# Side-chain swaps in a nanobody designed against dimethyladenosine transferase

The target was dimethyladenosine transferase from Sulfolobaceae.

Target sequence: MNYSQNFLVDQEIISRIVGYASELRPLIEIGCGKGNLSRFLNPDVCIELDSRLLPFLSQYNPVQGDARKLPVSRGQIVSSLPYSITSDFFVEVSRLDSFPRLLLVLQEDFVNKILDYPTFLSFLLNYYYRISELMVIPPKAFRPVPKVFSSLVLLERRRNYNEIVTEIIKCLSSYRNKTLKNASQLCGLSSTETRRVRDFKPWMVTELLGSVGISSA

Starting nanobody, numbered sequentially along the chain: QVQLQESGGGLVQAGGSLRLSCAASERNYDIRYMGWFRQGPGKEREFAAAIRQYAPATYYADSVKGRFTISRDNDKNTVYLQMNSLKPDDTAVYYCAANLLRPQGGYDTPELYDYWGQGTQVTVSS

Structure prediction before any mutation:
Amino acid sequence: MNYSQNFLVDQEIISRIVGYASELRPLIEIGCGKGNLSRFLNPDVCIELDSRLLPFLSQYNPVQGDARKLPVSRGQIVSSLPYSITSDFFVEVSRLDSFPRLLLVLQEDFVNKILDYPTFLSFLLNYYYRISELMVIPPKAFRPVPKVFSSLVLLERRRNYNEIVTEIIKCLSSYRNKTLKNASQLCGLSSTETRRVRDFKPWMVTELLGSVGISSA
Amino acid sequence: QVQLQESGGGLVQAGGSLRLSCAASERNYDIRYMGWFRQGPGKEREFAAAIRQYAPATYYADSVKGRFTISRDNDKNTVYLQMNSLKPDDTAVYYCAANLLRPQGGYDTPELYDYWGQGTQVTVSS
């Protein structure tokens, strides 16, 4: 695992991020680094994988941990997630009803994927969360300077976990090039819809599910 | 406030090419997509192409895919639409638009775009 990462240093960007955090407690910060954001967020728990950073975090109740196996049970999550673990994090947290608000700094490539590309992950996230892109963060806001832009994204939980619906999303997504009529038959469902699974945008996941007889609330 | 100015429209013979430009008045990091929409005679405004501002992603309507190419020049705050193999059915007013702070993937939905140019006429003669 790479324990080094790009740290937010731009004070205006940090201030704006803090302004988007709600009063919901506990406030969990993941990947606190040297505490640049923590000193203004005042998190109740700080989760950091890199033990070399823990001395900088003593006042934020640091826990050495991996975001993909959360050592906390509830709360608002604020984080700058490494690209390499972001998909695994989202699969894990989508199974958990007790994290109603995720305020995340994500790479623009990942954000584009979850908003525009019909995949298991993008359908999964659009089903369980309302997704809002709040601002674009230029590379110069970090040290060291990354090669790509980031965005601040808010995910607000909108549905309780449902294993049956999740497995349906997973099955249909694996047949993205087939018509929904054909994909539904392969997944043990029925549909007359002639558009392909990939023709549904990620935010149309409830329409996709409705076309195979799954009601969404 | 972002102002958008289109240019490059005109009259062209079928099979010909045009390049449209859309200059934004300022750089705006809150822009997610720049898009081109068109409205033909007696028709509703329809999506033609869009580009994600800070990622290498482009999107096209099926009716223009393979013939139109959207691109951008970040230094000039300008988006381009290269239109090749033009047909009389491409005749329309072409509008440039910018989508700000939009959570959904609505690159092809005109109601989700916040700023619009005045439009430039493209006429394709047979």

All structures and effects described here came from computation, and none was measured by experiment.

(1) When Y33K+R52T+Y107Q was engineered into the binder, the target was predicted to find it a looser partner. In the parent, Y33 of CDR1 hydrogen-bonded to target D116, and Y107 of CDR3 lay against the same aspartate. R52 of CDR2 formed salt bridges with target E108 and E133 and rested on N112. The mutant could not be placed reliably. Threonine is too short and lacks the charge to replace arginine between carboxylates, but any of the swaps could have contributed.

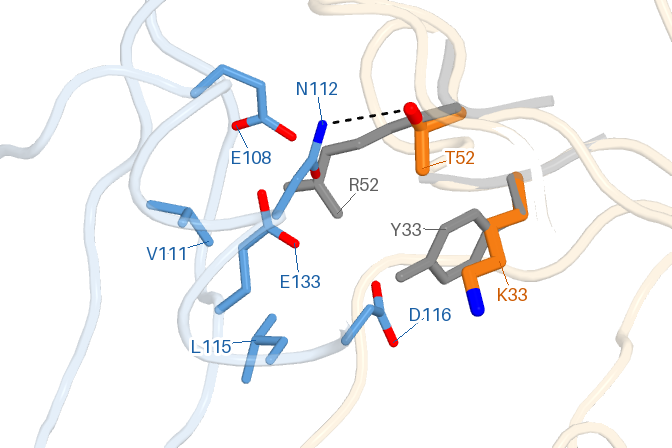
R52T and Y33K near target E108, N112, D116 and E133, with old side chains in gray, new ones in orange and target residues in blue. Only one of the repeated predictions is pictured each time, with dashes for its possible hydrogen bonds; only those that persist from model to model count as bonds in the text.

(2) Our model estimated that R102V diminished binding. R102, in CDR3, only grazed target E133, yet the valine mutant had no dependable binding mode. Removing a positive charge near an acidic surface may have mattered, although so faint a contact explained little.

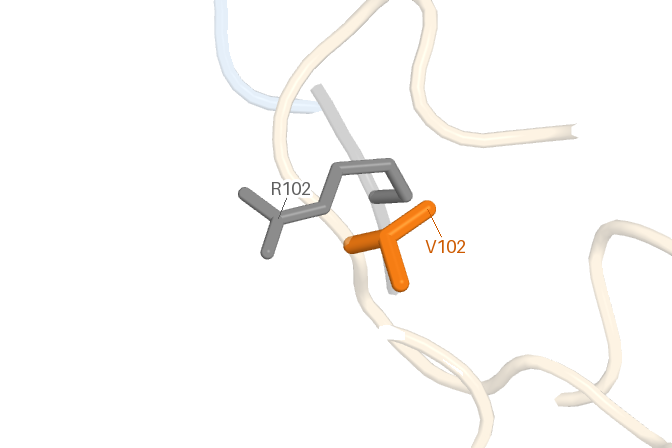
The R102V swap, with no target residue close enough to be drawn.

(3) Once L112N was made, the predicted interaction was preserved much as in the parent. Neither leucine nor the more polar asparagine at this CDR3 position kept steady contact with the target. The starting design remained the parent.

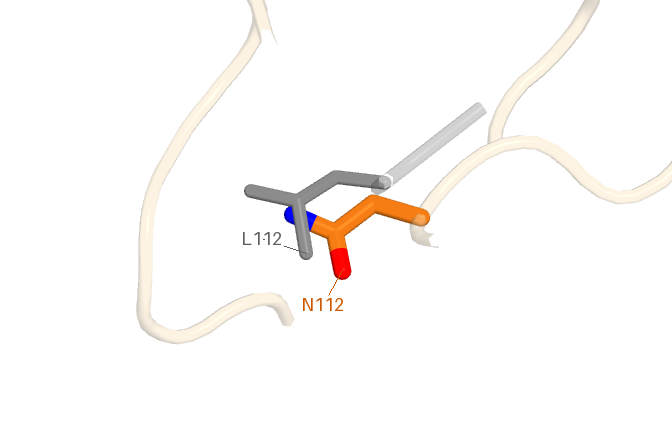
The binder's L112N swap, with no target residue within drawing range.

(4) In terms of predicted binding, N99M+R102V+P103R was an improvement over the parent. All of the swaps lay in CDR3. Position 99 had no lasting target contact before or after, V102 brushed target E133 as the arginine had, and R103 gave up the proline's light touch on target I131 and S132. These contacts did not account for the gain. Since R102V alone had done harm, its effect apparently depended on its neighbours, perhaps because they reshaped the loop or because R103 restored its charge. This mutant became the parent.

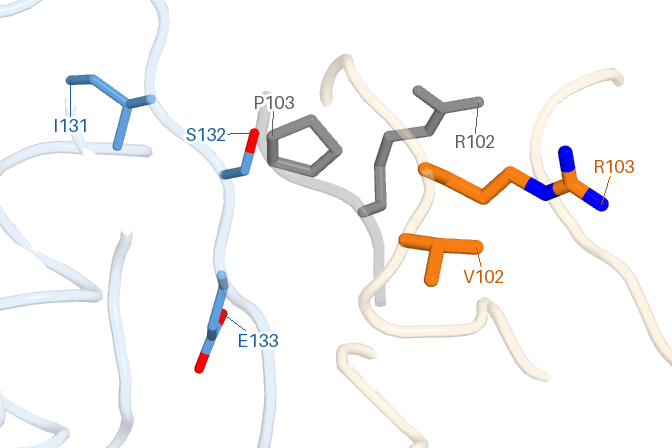
R102V and P103R beside target I131, S132 and E133.

(5) With M34V in place, the binder roughly matched the parent in modelled binding. This CDR1 residue made no steady target contact as either methionine or valine, and the smaller hydrophobic side chain seemed to be tolerated. The swap was not kept.

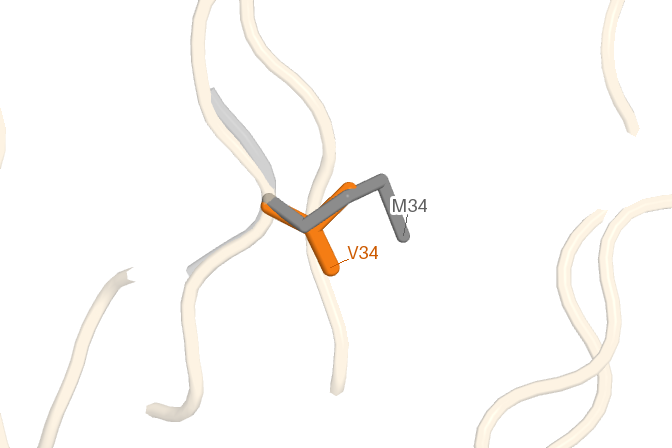
The M34V swap, with no target residue near enough to appear.

(6) Grafting R32G onto the parent greatly loosened its predicted grip on the target. R32, in CDR1, had formed a salt bridge with E133 on a target strand, and the glycine mutant found no convincing pose. This lone swap showed the position's importance. Loss of the ion pair was the likely cause, though glycine may also have made the loop more flexible.

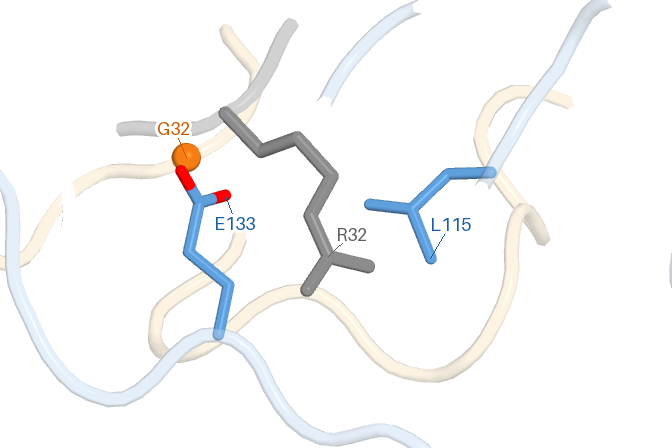
R32G beside target L115 and E133.

(7) When R52N+A57W+G106W was engineered into the binder, the target was expected to find it a far looser partner. Asparagine removed the charge that R52 had offered to target E108 and E133. Tryptophans replaced A57 of CDR2, which had skimmed target N112 and Y117, and G106 of CDR3, which had skimmed target W203. No trustworthy complex emerged. Crowding by the large rings may have compounded the loss of the salt bridges.

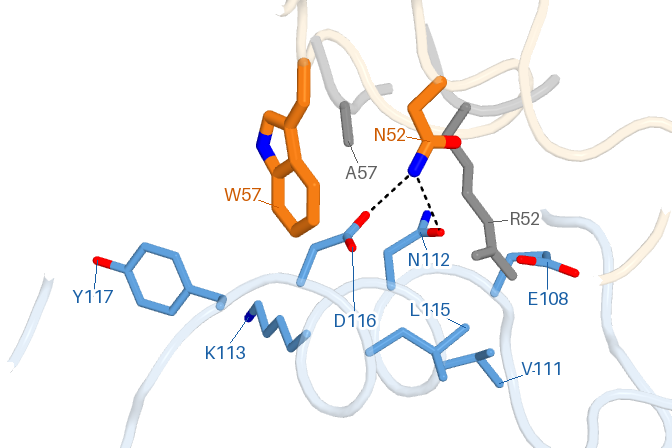
R52N and A57W among target residues including E108, N112, D116 and Y117.

(8) Our model estimated that Y33K+R52N+Q104E diminished binding. K33 exchanged the tyrosine's hydrogen bond and packing for a salt bridge with target D116. In CDR3, E104 gave up a faint contact with target I131 and S132 to lie against R130 and pair with R158. N52, however, only hydrogen-bonded to target N112, abandoning E108 and E133. Elsewhere, binder R32 gained contacts along target E133 to M135, while binder Y59 lost its hydrogen bond to N112 and binder L101 left M135 and V136. The new ion pairs apparently could not repay these losses.

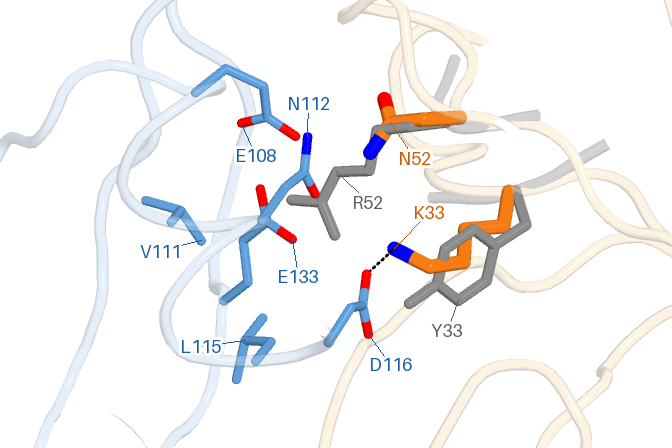
R52N and Y33K with target E108, N112, D116 and E133.

(9) Once Y54L+P56A+Y107E was made, the predicted interaction was severely undermined. Y54, in CDR2, had packed against target V136 and F149, nearby P56 had no regular contact, and Y107 had lightly touched target D116 and K201. The mutant's position on the target was uncertain. A glutamate near D116 might have been repelled, but the swaps could not be judged separately.

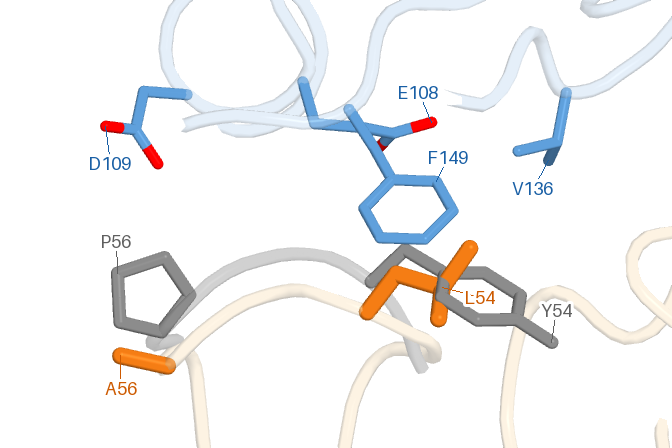
Y54L and P56A near target E108, D109, V136 and F149.

(10) In terms of predicted binding, R32K+Y33R+Y59H was neither a clear gain nor a clear loss. K32 preserved the salt bridge with target E133, and R33 formed one with target D116 in place of the tyrosine's hydrogen bond and packing. In CDR2, H59 still lay against target D116 and Y117 but lacked the hydrogen bonds of Y59 to N112 and D116. The acidic residues thus seemed to accept other complementary partners, although gains and losses may have cancelled. The parent was retained.

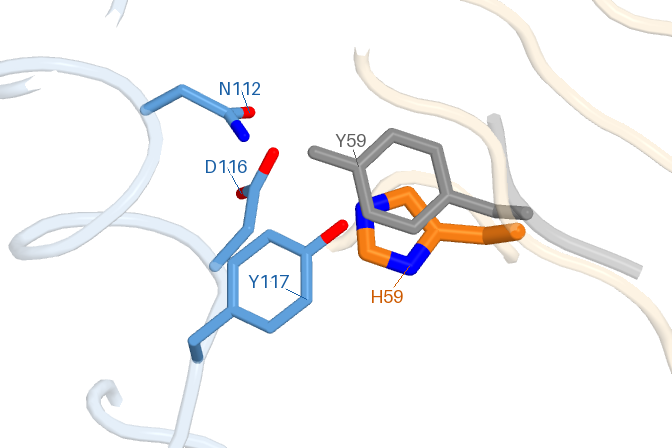
Y59H beside target N112, D116 and Y117.

(11) With Y33M in place, the binder was computed to underperform the parent by a wide margin. Tyrosine had both hydrogen-bonded to target D116 and packed against it, whereas methionine made no steady contact. Binder L101 shifted from target V136 to L134, binder R32 packed against E133, and binder Q104 gained a hydrogen bond to N126, without making up the deficit. Position 33 appeared to need a hydrogen-bond donor for the aspartate, which tyrosine, lysine and arginine all possess.

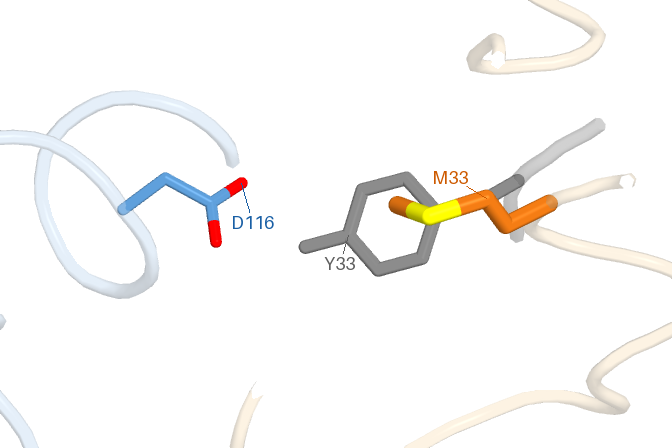
Y33M next to target D116.

(12) Grafting R52G+A57N+Y107E onto the parent sharply loosened its predicted grip. Glycine removed the side chain that had bridged target E108 and E133, asparagine added polar bulk near target N112 and Y117, and glutamate brought negative charge near target D116. No reliable arrangement was found. The result fitted a need for R52, although that residue was never swapped alone.

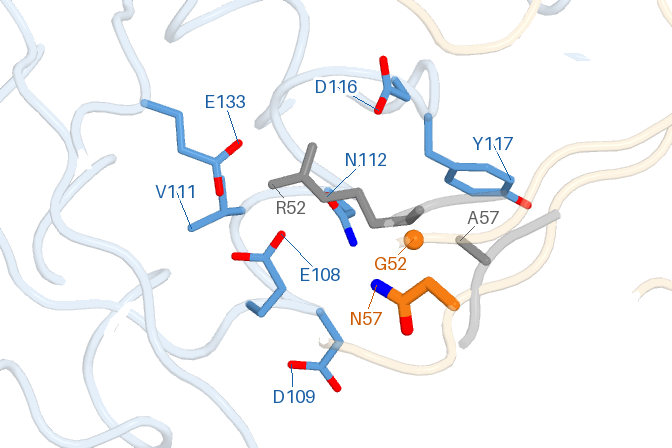
R52G and A57N among target residues including E108, N112, Y117 and E133.

(13) When L112N was engineered into the current parent, the target was predicted to find it a tighter partner. Binder residue 112 still made no steady contact, but others shifted. Binder R32 added a salt bridge with target E108 and packed against E133 and V136, while binder Y54 and L101 withdrew from V136. Because the same swap had been neutral in mutant 3, its benefit was probably indirect and dependent on the altered CDR3. This mutant became the parent.

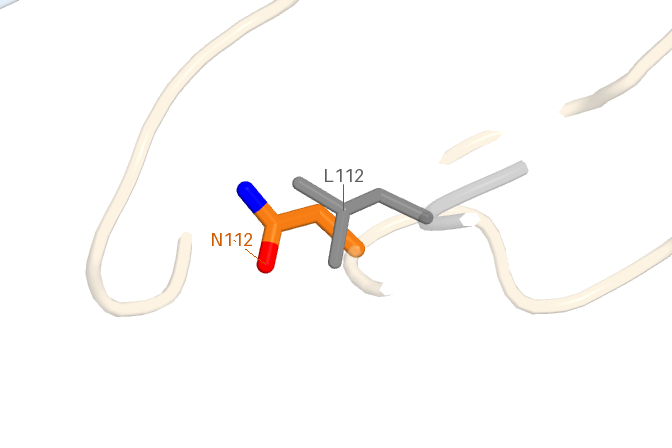
L112N in the binder, with no target residue close enough to be shown.

(14) Our model estimated that M34V+Q53M+Y54V greatly diminished binding. Position 34 stayed out of contact, and M53, in CDR2, lost the glutamine's slight touch on target E108. V54 kept the tyrosine's packing against target F149 and added E108, but binder R32 no longer packed against E133 and V136. Replacing a polar amide near the acidic patch may have been costly, though these modest changes hardly explained so large a fall.

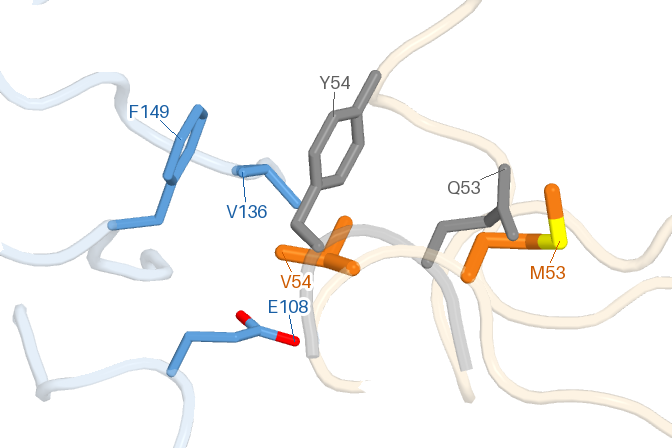
Y54V and Q53M near target E108, V136 and F149.

(15) Once M34V+Y54V+P56A was made, the predicted interaction was strengthened. V54 again packed against target E108 and F149, while positions 34 and 56 remained without steady contacts. Binder Y33 gained packing against target D116, and binder A55 against target N112. This mutant differed from the previous one only in keeping Q53 and carrying P56A, so one or both of those differences decided the outcome. Removing the proline may have let CDR2 settle closer. These swaps were kept.

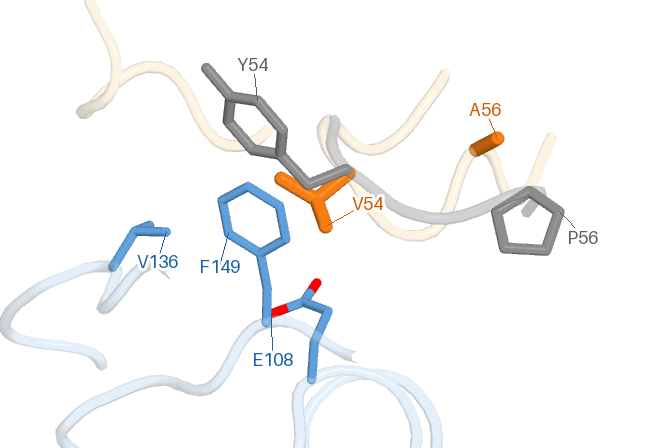
Y54V and P56A near target E108, V136 and F149.

Mutant 15 was the best design overall, carrying M34V+Y54V+P56A+N99M+R102V+P103R+L112N. It was predicted to bind far better than the starting nanobody, with a confidently modelled interface.

Final sequence: QVQLQESGGGLVQAGGSLRLSCAASERNYDIRYVGWFRQGPGKEREFAAAIRQVAAATYYADSVKGRFTISRDNDKNTVYLQMNSLKPDDTAVYYCAAMLLVRQGGYDTPENYDYWGQGTQVTVSS

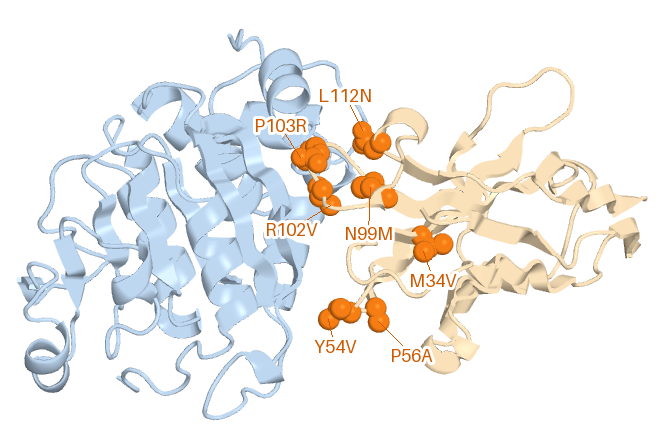
The whole final complex, with the target in pale blue, the binder in pale orange and side chains that differ from the start as orange spheres.

The predictions favored a binder that met the target's acidic residues with positive charge and hydrogen-bond donors. Arginines at binder positions 32 and 52 paired with target E108 and E133, and lysine was tolerated at 32 in one combination. Y33 and Y59 hydrogen-bonded to target D116, with Y59 also engaging N112 and Y117; arginine at 33 and histidine at 59 were tolerated in that same combination.

Around this polar core, the favored design placed compact nonpolar side chains at 54 and 55, against target E108, F149 and N112. In CDR3, L101 and V102 lay along the target strand at E133, where V102 made a backbone hydrogen bond. Q104 hydrogen-bonded to target R158, and Y107 rested on D116 and W203.

The predictions argued most clearly against glycine at 32 and methionine at 33. Losing R52, replacing Y107 with glutamine or glutamate, putting tryptophan at 57 and 106, and putting methionine at 53 were also disfavored, though only in combinations. R102V and L112N fared differently in different backgrounds, so swaps at the edge of the interface or away from it were best judged in the context of their loop.